# Designing a minibinder for a DUF7674 family protein

The target is a DUF7674 family protein from Paenibacillaceae.

Target sequence: MSRVLEYGKLISNLLSHLPAIRPYYEEEMEWLKEDLPHVIFGIVVVPYIVKHLQEQEGLEEIFEFLEKMAVSNDEEVEGVLVVSVLEPLLIERDVIGLAESQMRQKTRQLFDIIKKTNGFH

Starting binder: MSEEKDERRRLAREVIERGRKHEDKELRHLYYRFAAAIARGPSAVEAFRLVKSIEDEEEFERAIREFLKELEEEQ

This is the structural model for those sequences.
């Protein structure tokens, strides 16, 4: 493991790893005007993931980045992944099956916990 | 930009500002999650309209948590 993803650098790492997301990020920043990861991931990253799942394109680098978040050992980064990405994805019925197939080891473990927690209540 | 999208952004901003006043980081992030849901679609907008008159902050927080939990359950 060469470098641990930190919460304070989460947005810059997002833009570096997924540069094609930048126009969408910039559009939302025109009104938001702040780097709030729990908001940005919910309004920029989630729609971006859903779009790419629907198009079945560019999925490897997306889920590679999610896995970097999942293994980061930073509780705030994991928090963003869980509550601002994975939980919102649960309701995307048309793409959730494909999304699951793309999840790497730790991301999938977190997602399975989320499904069990929500599915047995 | 559609009028619906602009309205969702205005409501999301209102929730962000309400959340920003909280020193508790977890509570602030709860509000930010709700704001993101509002910006994404109409279901959270309707939830906000139902709960925005709640004056008791603890009751408002509980309502937001319940909505977000329901959103995550299979529909």
């Amino acid at each position: 493991m060469s470098r641990v993803l930190e919460y304070g650098k989460l947005i810059s790492n997002l833009l570096s790893h997924l540069p094609a997301i930048r126009p969408y990020y910039e559009e939302e920043m025109e009104w938001l005007k702040e780097d709030l990861p729990h908001v940005i991931f919910g309004i920029v990253v989630v729609p971006y993931i859903v779009k790419h799942l629907q198009e079945q394109e560019g999925l490897e680098e997306i889920f590679e980045f999610l896995e970097k978040m999942a293994v980061s050992n930073d509780e705030e980064v994991e928090g963003v992944l869980v509550v601002s990405v994975l939980e919102p994805l649960l309701i995307e019925r048309d793409v959730i099956g494909l999304a699951e197939s793309q999840m790497r080891q730790k991301t999938r473990q977190l997602f399975d916990i989320i499904k069990k927690t929500n599915g047995f209540h | 930009m559609s009028e619906e999208k602009d309205e969702r952004r205005r409501l999301a901003r209102e929730v962000i500002e309400r959340g920003r006043k909280h020193e508790d980081k977890e509570l602030r992030h709860l509000y930010y999650r709700f704001a993101a849901a509002i910006a994404r679609g109409p279901s959270a907008v309707e939830a906000f309209r139902l709960v925005k008159s709640i004056e008791d902050e603890e009751e408002f927080e509980r309502a937001i948590r319940e909505f977000l939990k329901e959103l995550e359950e299979e529909q």

All structures and binding effects here are computed, and only experiments could confirm them.

## Round 1: R20I, E73D

Binder R20, in helix 1, forms a salt bridge with target E34, while E73 in helix 4 has no lasting partner. Together, R20I and E73D are predicted to weaken binding, so the starting design remains the current lead. I20 only grazes target E34, and D73 brushes target N118. The lost charge pair is the likely cost.

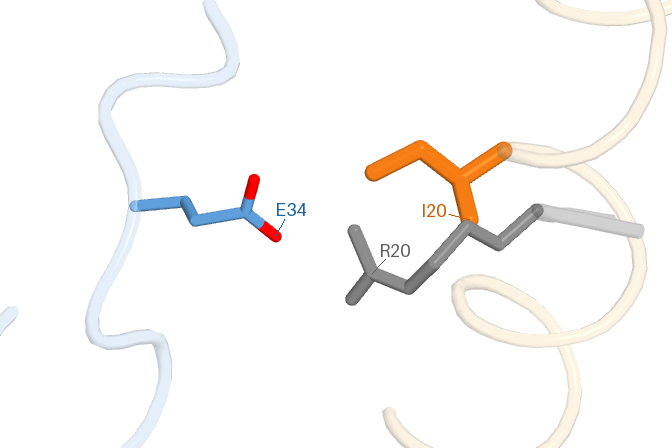
R20I beside target E34, with the old side chain in gray, the new one in orange and target residues in blue. Dashes in these pictures mark polar contacts in a single prediction; the text follows the consensus of the predictions, so the two can differ.

## Round 2: A39G, R40K, Q75S

In binder helix 2, A39 rests on target W31, and R40 contacts target P88 and hydrogen-bonds to the G42 backbone. Binder Q75, in the terminal loop, skims target I91 and R93. Predicted binding weakens, and the edits are dropped. S75 gains a backbone hydrogen bond to target R93, but G39 and K40 trade their partners for target I43, which may cost more.

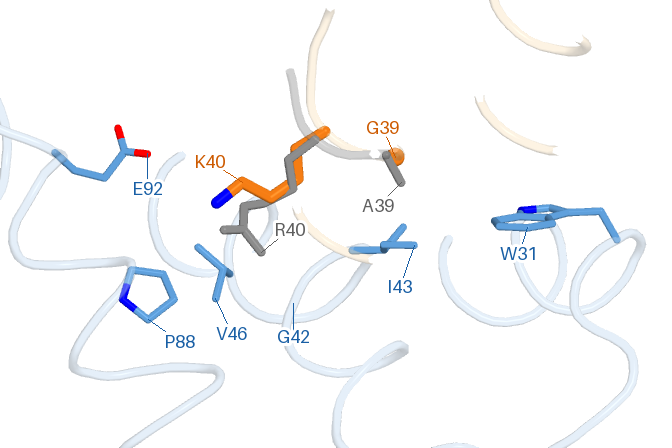
R40K and A39G near target W31, G42, I43 and P88.

## Round 3: A12S, R40E, L71I

Besides R40, this round changes binder A12 in helix 1, which lies against target W31, and L71 in helix 4, which grazes target I91. The set is predicted to weaken binding and is discarded. The binder docks differently, with E40 against target L36 and S12 away from W31. Reversing a charge near an acidic surface could contribute, but the shift obscures individual effects.

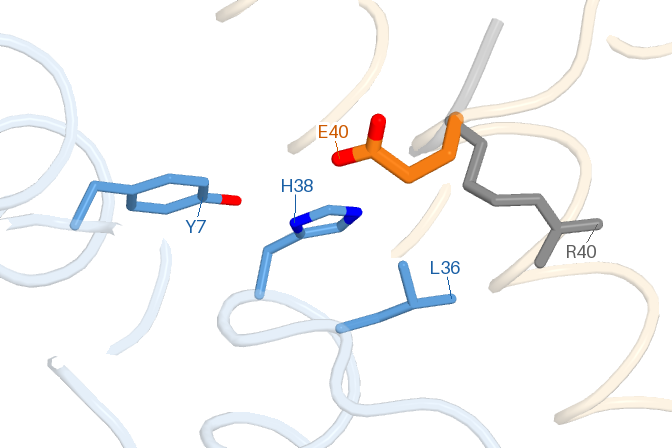
R40E near target Y7, L36 and H38, with the old binder laid onto the new pose.

## Round 4: R9Q, I16E, L71E

In helix 1, binder R9 pairs with target E28 and leans on W31, while I16 sits against target L36 and V39. Replacing both along with L71 weakens predicted binding sharply, and the current lead stands. The variant cannot be placed reliably, so its contacts are unknown. Putting carboxylates beside hydrophobic target residues is a plausible cause.

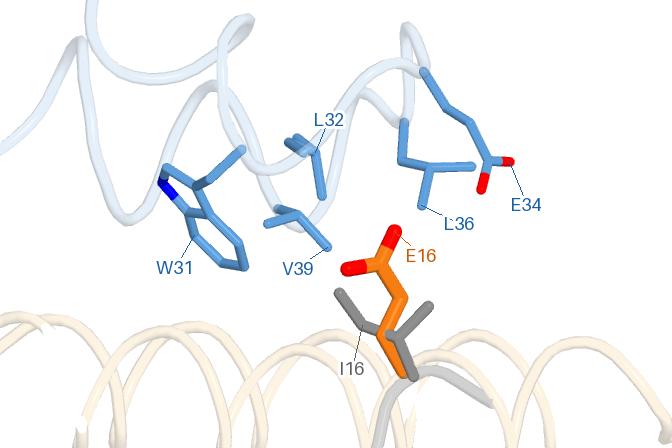
I16E near target L32, L36 and V39, with the variant laid onto the earlier design's pose.

## Round 5: H29N, G41S, E72R

Binder H29 in helix 2 touches target H38, loop residue G41 has no partner, and E72 in helix 4 lies against the like-charged target E87. The edits are predicted to strengthen binding, and all enter the current lead. R72 forms a salt bridge with target E87 and a hydrogen bond to N118, while N29 hydrogen-bonds to target H38. Relieving the repulsion probably helps, though that edit is not isolated.

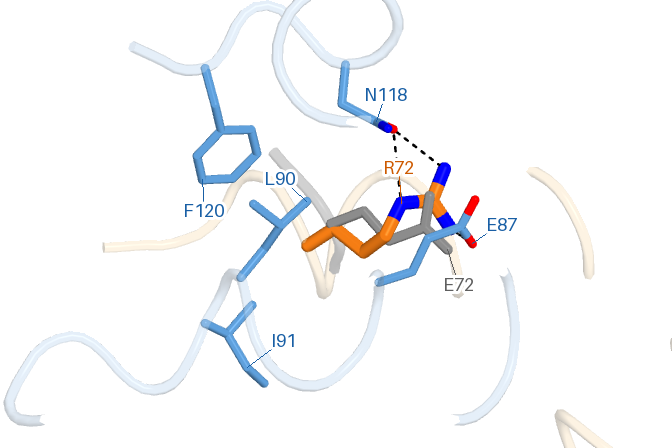
E72R near target E87, I91 and N118.

## Round 6: R9Q, I38V, Q75N

Binder R9 contacts target E28 and W31, I38 in helix 2 makes no steady contact, and Q75 now rests on target R93. Modelled binding strengthens, so all three edits carry forward. Q9 gives up the salt bridge but keeps target W31, N75 reaches both target I91 and R93, and V38 stays off the interface. The charge pair with E28 appears dispensable, and added packing may explain the gain.

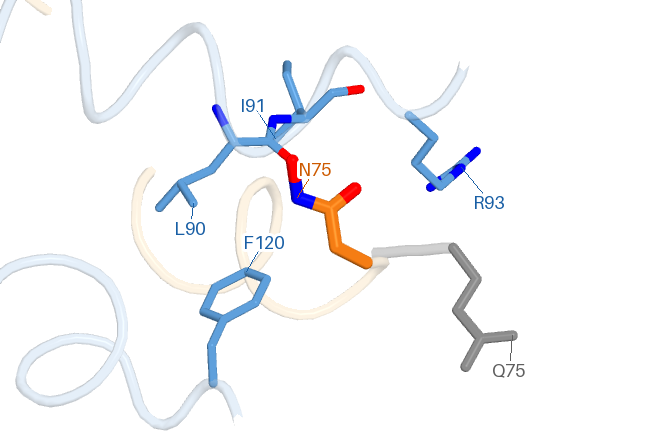
Q75N near target I91 and R93, with the old binder laid onto the new pose.

## Round 7: N29R, R72E, N75E

Binder N29 hydrogen-bonds to target H38, R72 engages target E87, L90, I91 and N118, and N75 touches target I91 and R93. This combination is expected to weaken binding and is left behind. R29 finds a salt bridge with target E76, but E72 again faces the negative E87, and E75 loses contact. Acidic side chains seem poorly suited to this end of the binder.

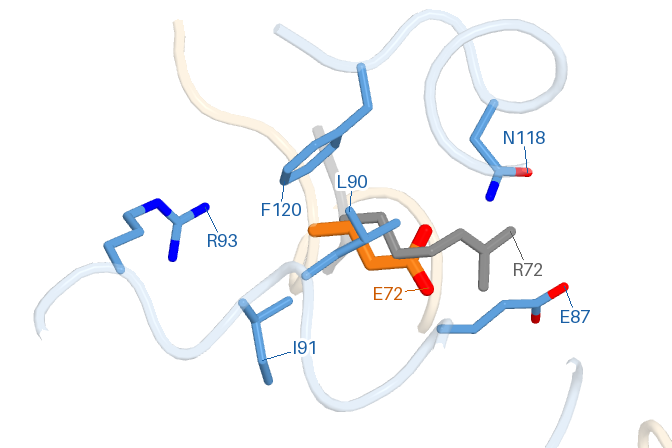
R72E near target E87, I91 and N118.

## Round 8: N29Q, A36Q

Both edits fall in helix 2, where binder N29 meets target H38 and A36 sits against target G42. Predicted binding becomes far weaker, and neither is kept. Q29 preserves the H38 hydrogen bond, while Q36 adds hydrogen bonds to target S84 and the H38 backbone and touches I43. Despite these contacts, glutamine may be too large here, since glycine lets a neighboring helix approach very closely.

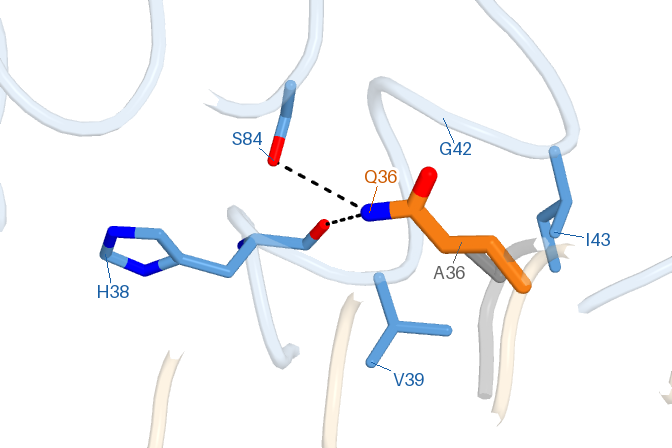
A36Q among target H38, G42, I43 and S84.

## Round 9: R13Q, F48Y, R72I

Binder R13 in helix 1 pairs with target E34 and hydrogen-bonds to the W31 and L32 backbone. Binder F48 in helix 3 has no partner, and R72 bridges to target E87. The trio is predicted to strengthen binding and joins the current lead.

Q13 lies on target W31 and keeps the bond to its backbone, while Y48 makes no steady contact. I72 nestles against target L90, I91, N118 and F120, with a backbone hydrogen bond to R93. Neither salt bridge seems essential, and nonpolar packing may more than repay their loss.

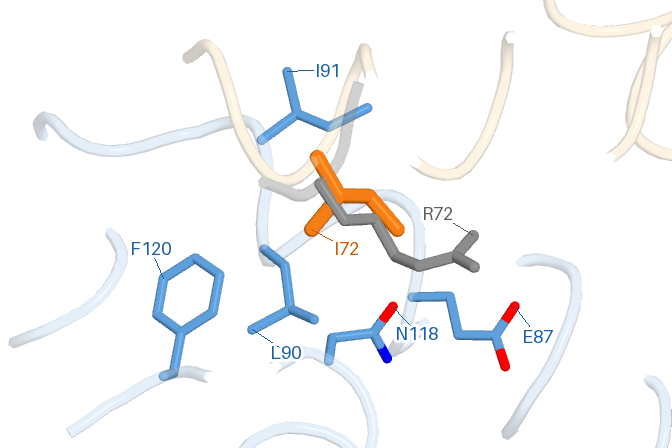
R72I near target E87, L90, I91, N118 and F120.

## Round 10: A36F, A39G, R40S

Along helix 2, binder A36 touches target G42, A39 touches target W31, and R40 now lies along target I43 and P47. The edits greatly weaken computed binding, leaving the current lead unchanged. F36 spreads over target V39, G42, I43, S84 and P88, but G39 and S40 lose contact. Crowding by the ring, lost packing next to it, or both could be responsible.

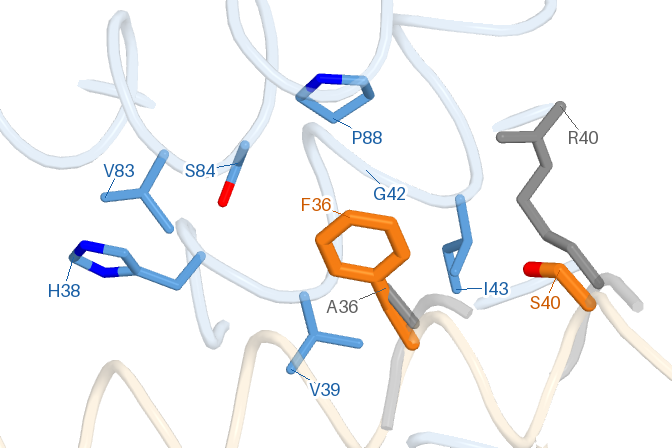
A36F and R40S near target V39, G42, I43 and P88.

## Round 11: G19A, L68F

Neither binder G19 in helix 1 nor L68 in helix 4 touches the target consistently. Their replacement is predicted to strengthen binding, and both edits are kept. The new residues also lack steady partners, so contacts do not explain the gain. Alanine favors helices more than glycine does and might stabilize the binder's fold.

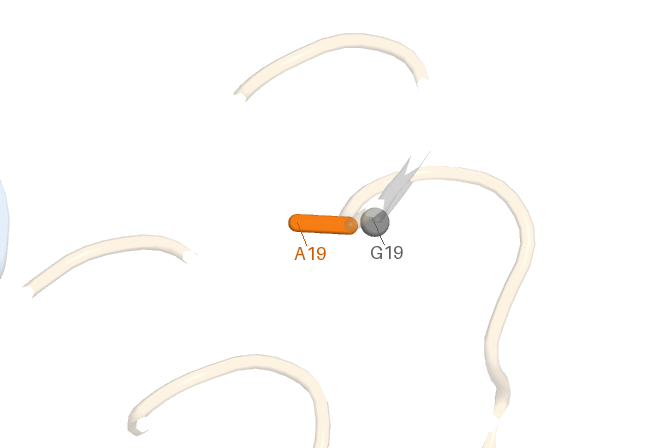
G19A, with no target residue close enough to be drawn.

## Round 12: N29Q

Binder N29, which lies against target H38 and hydrogen-bonds to it, is lengthened by a methylene group. Predicted binding is essentially unchanged, and the current lead keeps asparagine. Q29 holds the same bond and also reaches target V83. Either amide seems to serve, which points to A36Q as the likelier problem in round 8.

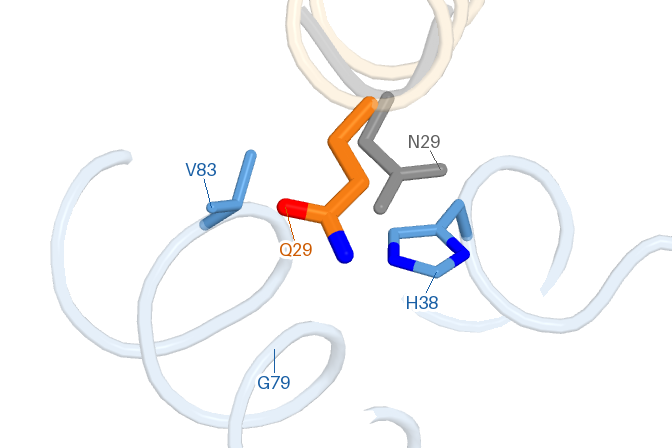
N29Q near target H38, G79 and V83.

## Round 13: R20N, Y32T, R33W

Binder R20 pairs with target E34. In helix 2, Y32 covers target L36, H38 and V39, while R33 lies on target V83 and pairs with E87. A large drop in predicted binding follows, and the edits are set aside. N20 has no partner, T32 loses target L36, and W33 only skims target V83 and P88. Removing the charge pairs while thinning the packing probably accounts for the drop.

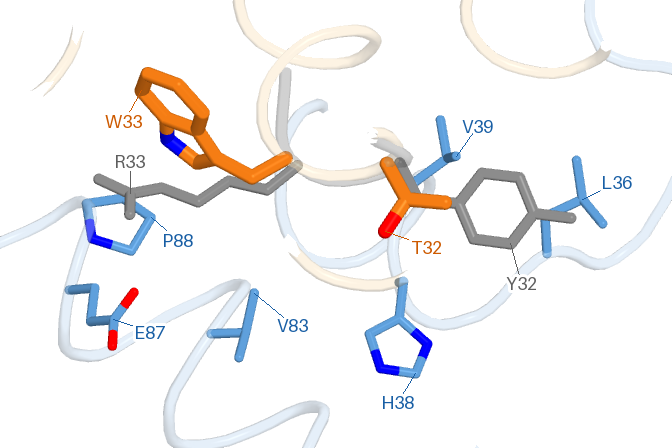
Y32T and R33W near target L36, H38, V83 and E87.

## Round 14: Q13V, I16F, R40Y

Binder Q13 hydrogen-bonds to the target W31 backbone, I16 contacts target L36 and V39, and R40 contacts target I43 and P47. These edits are predicted to weaken binding severely and are not adopted. V13 still touches W31 but cannot make the bond, F16 sits on target L32 and L36, and Y40 hardly reaches P47. Each change could contribute to a poorer fit.

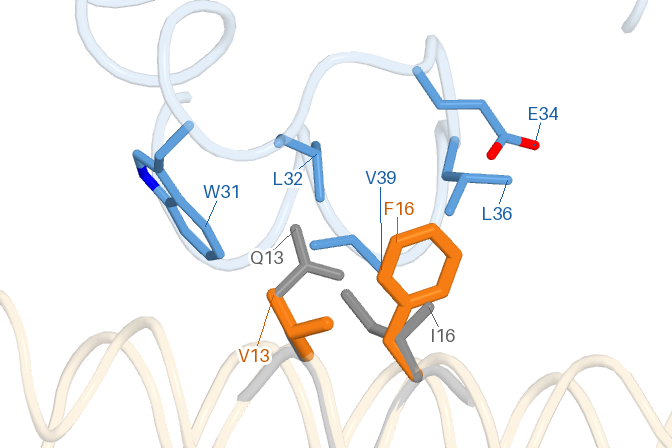
I16F and Q13V near target W31, L32, L36 and V39.

## Round 15: A36V, I72E, N75Q

Binder A36 faces target G42, I72 contacts target L90, R93 and N118, and N75 now just brushes target I91 and R93. Modelled binding weakens, so the current lead is retained. V36 adds target V39 and I43, and Q75 makes a backbone hydrogen bond to R93, but E72 keeps only glancing contacts. The result fits earlier hints against bulk at binder position 36 and acid at 72.

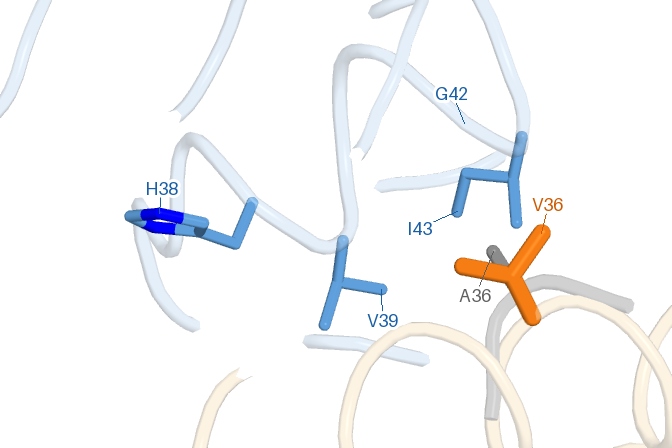
A36V among target H38, V39, G42 and I43.

## Round 16: Q9E, R20L, R33Y

Binder Q9 rests on target W31, while R20 and R33 pair with target E34 and E87. Binding is predicted to be much weaker, and the edits are discarded. E9 sits near the like-charged target E28, L20 loses contact, and Y33 moves onto target G42, S84, P88 and F120. Binder K5 also loses its salt bridge to target E27. A poorer charge match with this acidic surface is the likely reason.

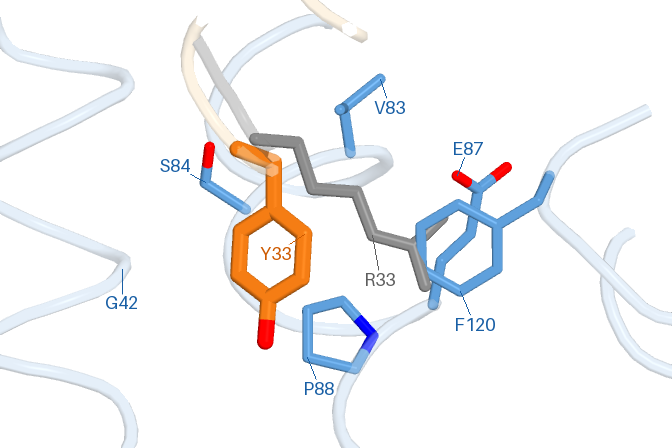
R33Y near target S84, E87, P88 and F120.

## Round 17: I16Y

Binder I16, lying against target L36 and V39, becomes tyrosine. The edit weakens predicted binding and is not kept. Y16 contacts target L32 and L36 and hydrogen-bonds to the L32 backbone, but leaves V39. The new bond apparently cannot compensate for a ring that fits less well than compact isoleucine.

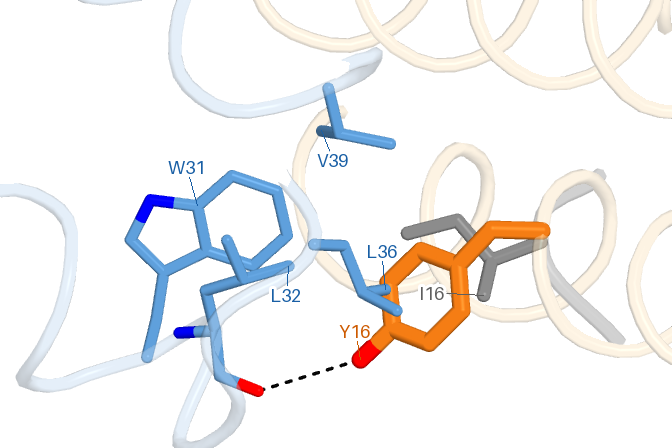
I16Y near target W31, L32, L36 and V39.

## Round 18: I16W

Tryptophan replaces the same binder isoleucine beside target L36 and V39. Computed binding falls steeply, and I16 stays. W16 settles on target L32 and L36, as phenylalanine and tyrosine do. With the largest ring faring worse than tyrosine, limited room is a reasonable explanation.

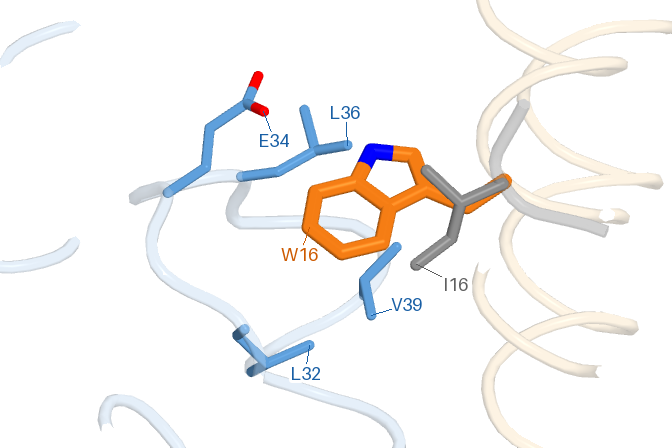
I16W near target L32, E34, L36 and V39.

## Round 19: Y32H

Binder Y32, which covers target L36, H38 and V39, becomes histidine. The edit is predicted to strengthen binding and enters the current lead. H32 keeps target L36 and V39, while binder R33 now touches H38. Binder Q13 gains a hydrogen bond to the target L32 backbone and K25 meets target E76, although I16 loses V39 and N29 loses its bond to H38. The smaller ring may let the helices seat better, but these mixed changes leave the cause uncertain.

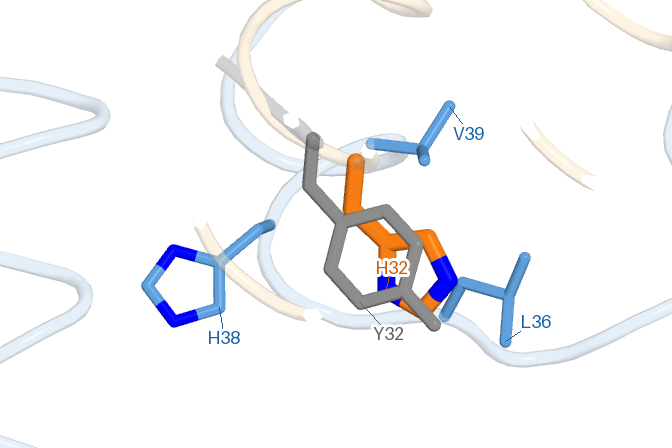
Y32H near target L36, H38 and V39.

## The final design

The best design is the one from round 19, predicted to bind far more strongly than the start. It carries R9Q, R13Q, G19A, H29N, Y32H, I38V, G41S, F48Y, L68F, E72I and Q75N.

Final binder: MSEEKDERQRLAQEVIERARKHEDKELRNLYHRFAAAVARSPSAVEAYRLVKSIEDEEEFERAIREFFKELIEEN

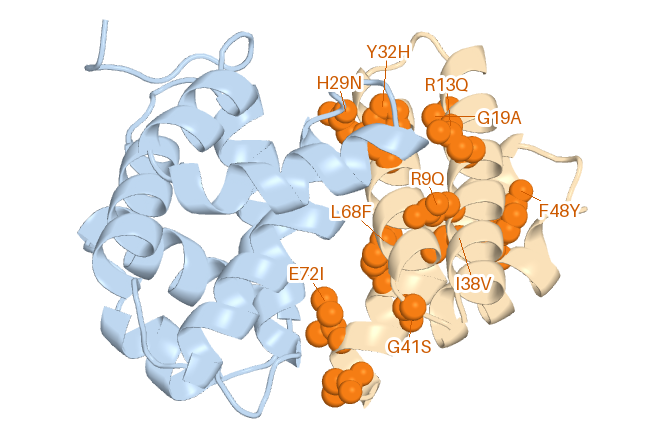
The final complex, with the target in pale blue, the binder in pale orange and side chains that differ from the start as orange spheres.

## What this target wants from a binder

In helix 1, the predictions favor binder Q9, A12 and Q13 around target W31, joined by A39 from helix 2. They prefer a compact aliphatic residue at position 16, against target L36. In helix 2, they favor an amide at 29 beside target H38, histidine at 32 on target L36 and V39, a small alanine at 36 over target G42, and arginine's long chain at 40 along target I43 and P47.

Positive charges at binder K5, R20, K25 and R33 match target E27, E34, E76 and E87, respectively, although the lysines are never varied. At the C terminus, the favored arrangement places hydrophobic L71 and I72, with polar N75, against target I91, R93, N118 and F120.

The predictions disfavor aromatic rings at binder position 16, bulk at 36, glycine at 39, acids at 9, 16 or 72, and loss of arginine at 20, 33 or 40. Extra contacts alone do not ensure stronger predicted binding. Only positions 16, 29 and 32 are tested by single edits, so the other preferences are inferred from combinations.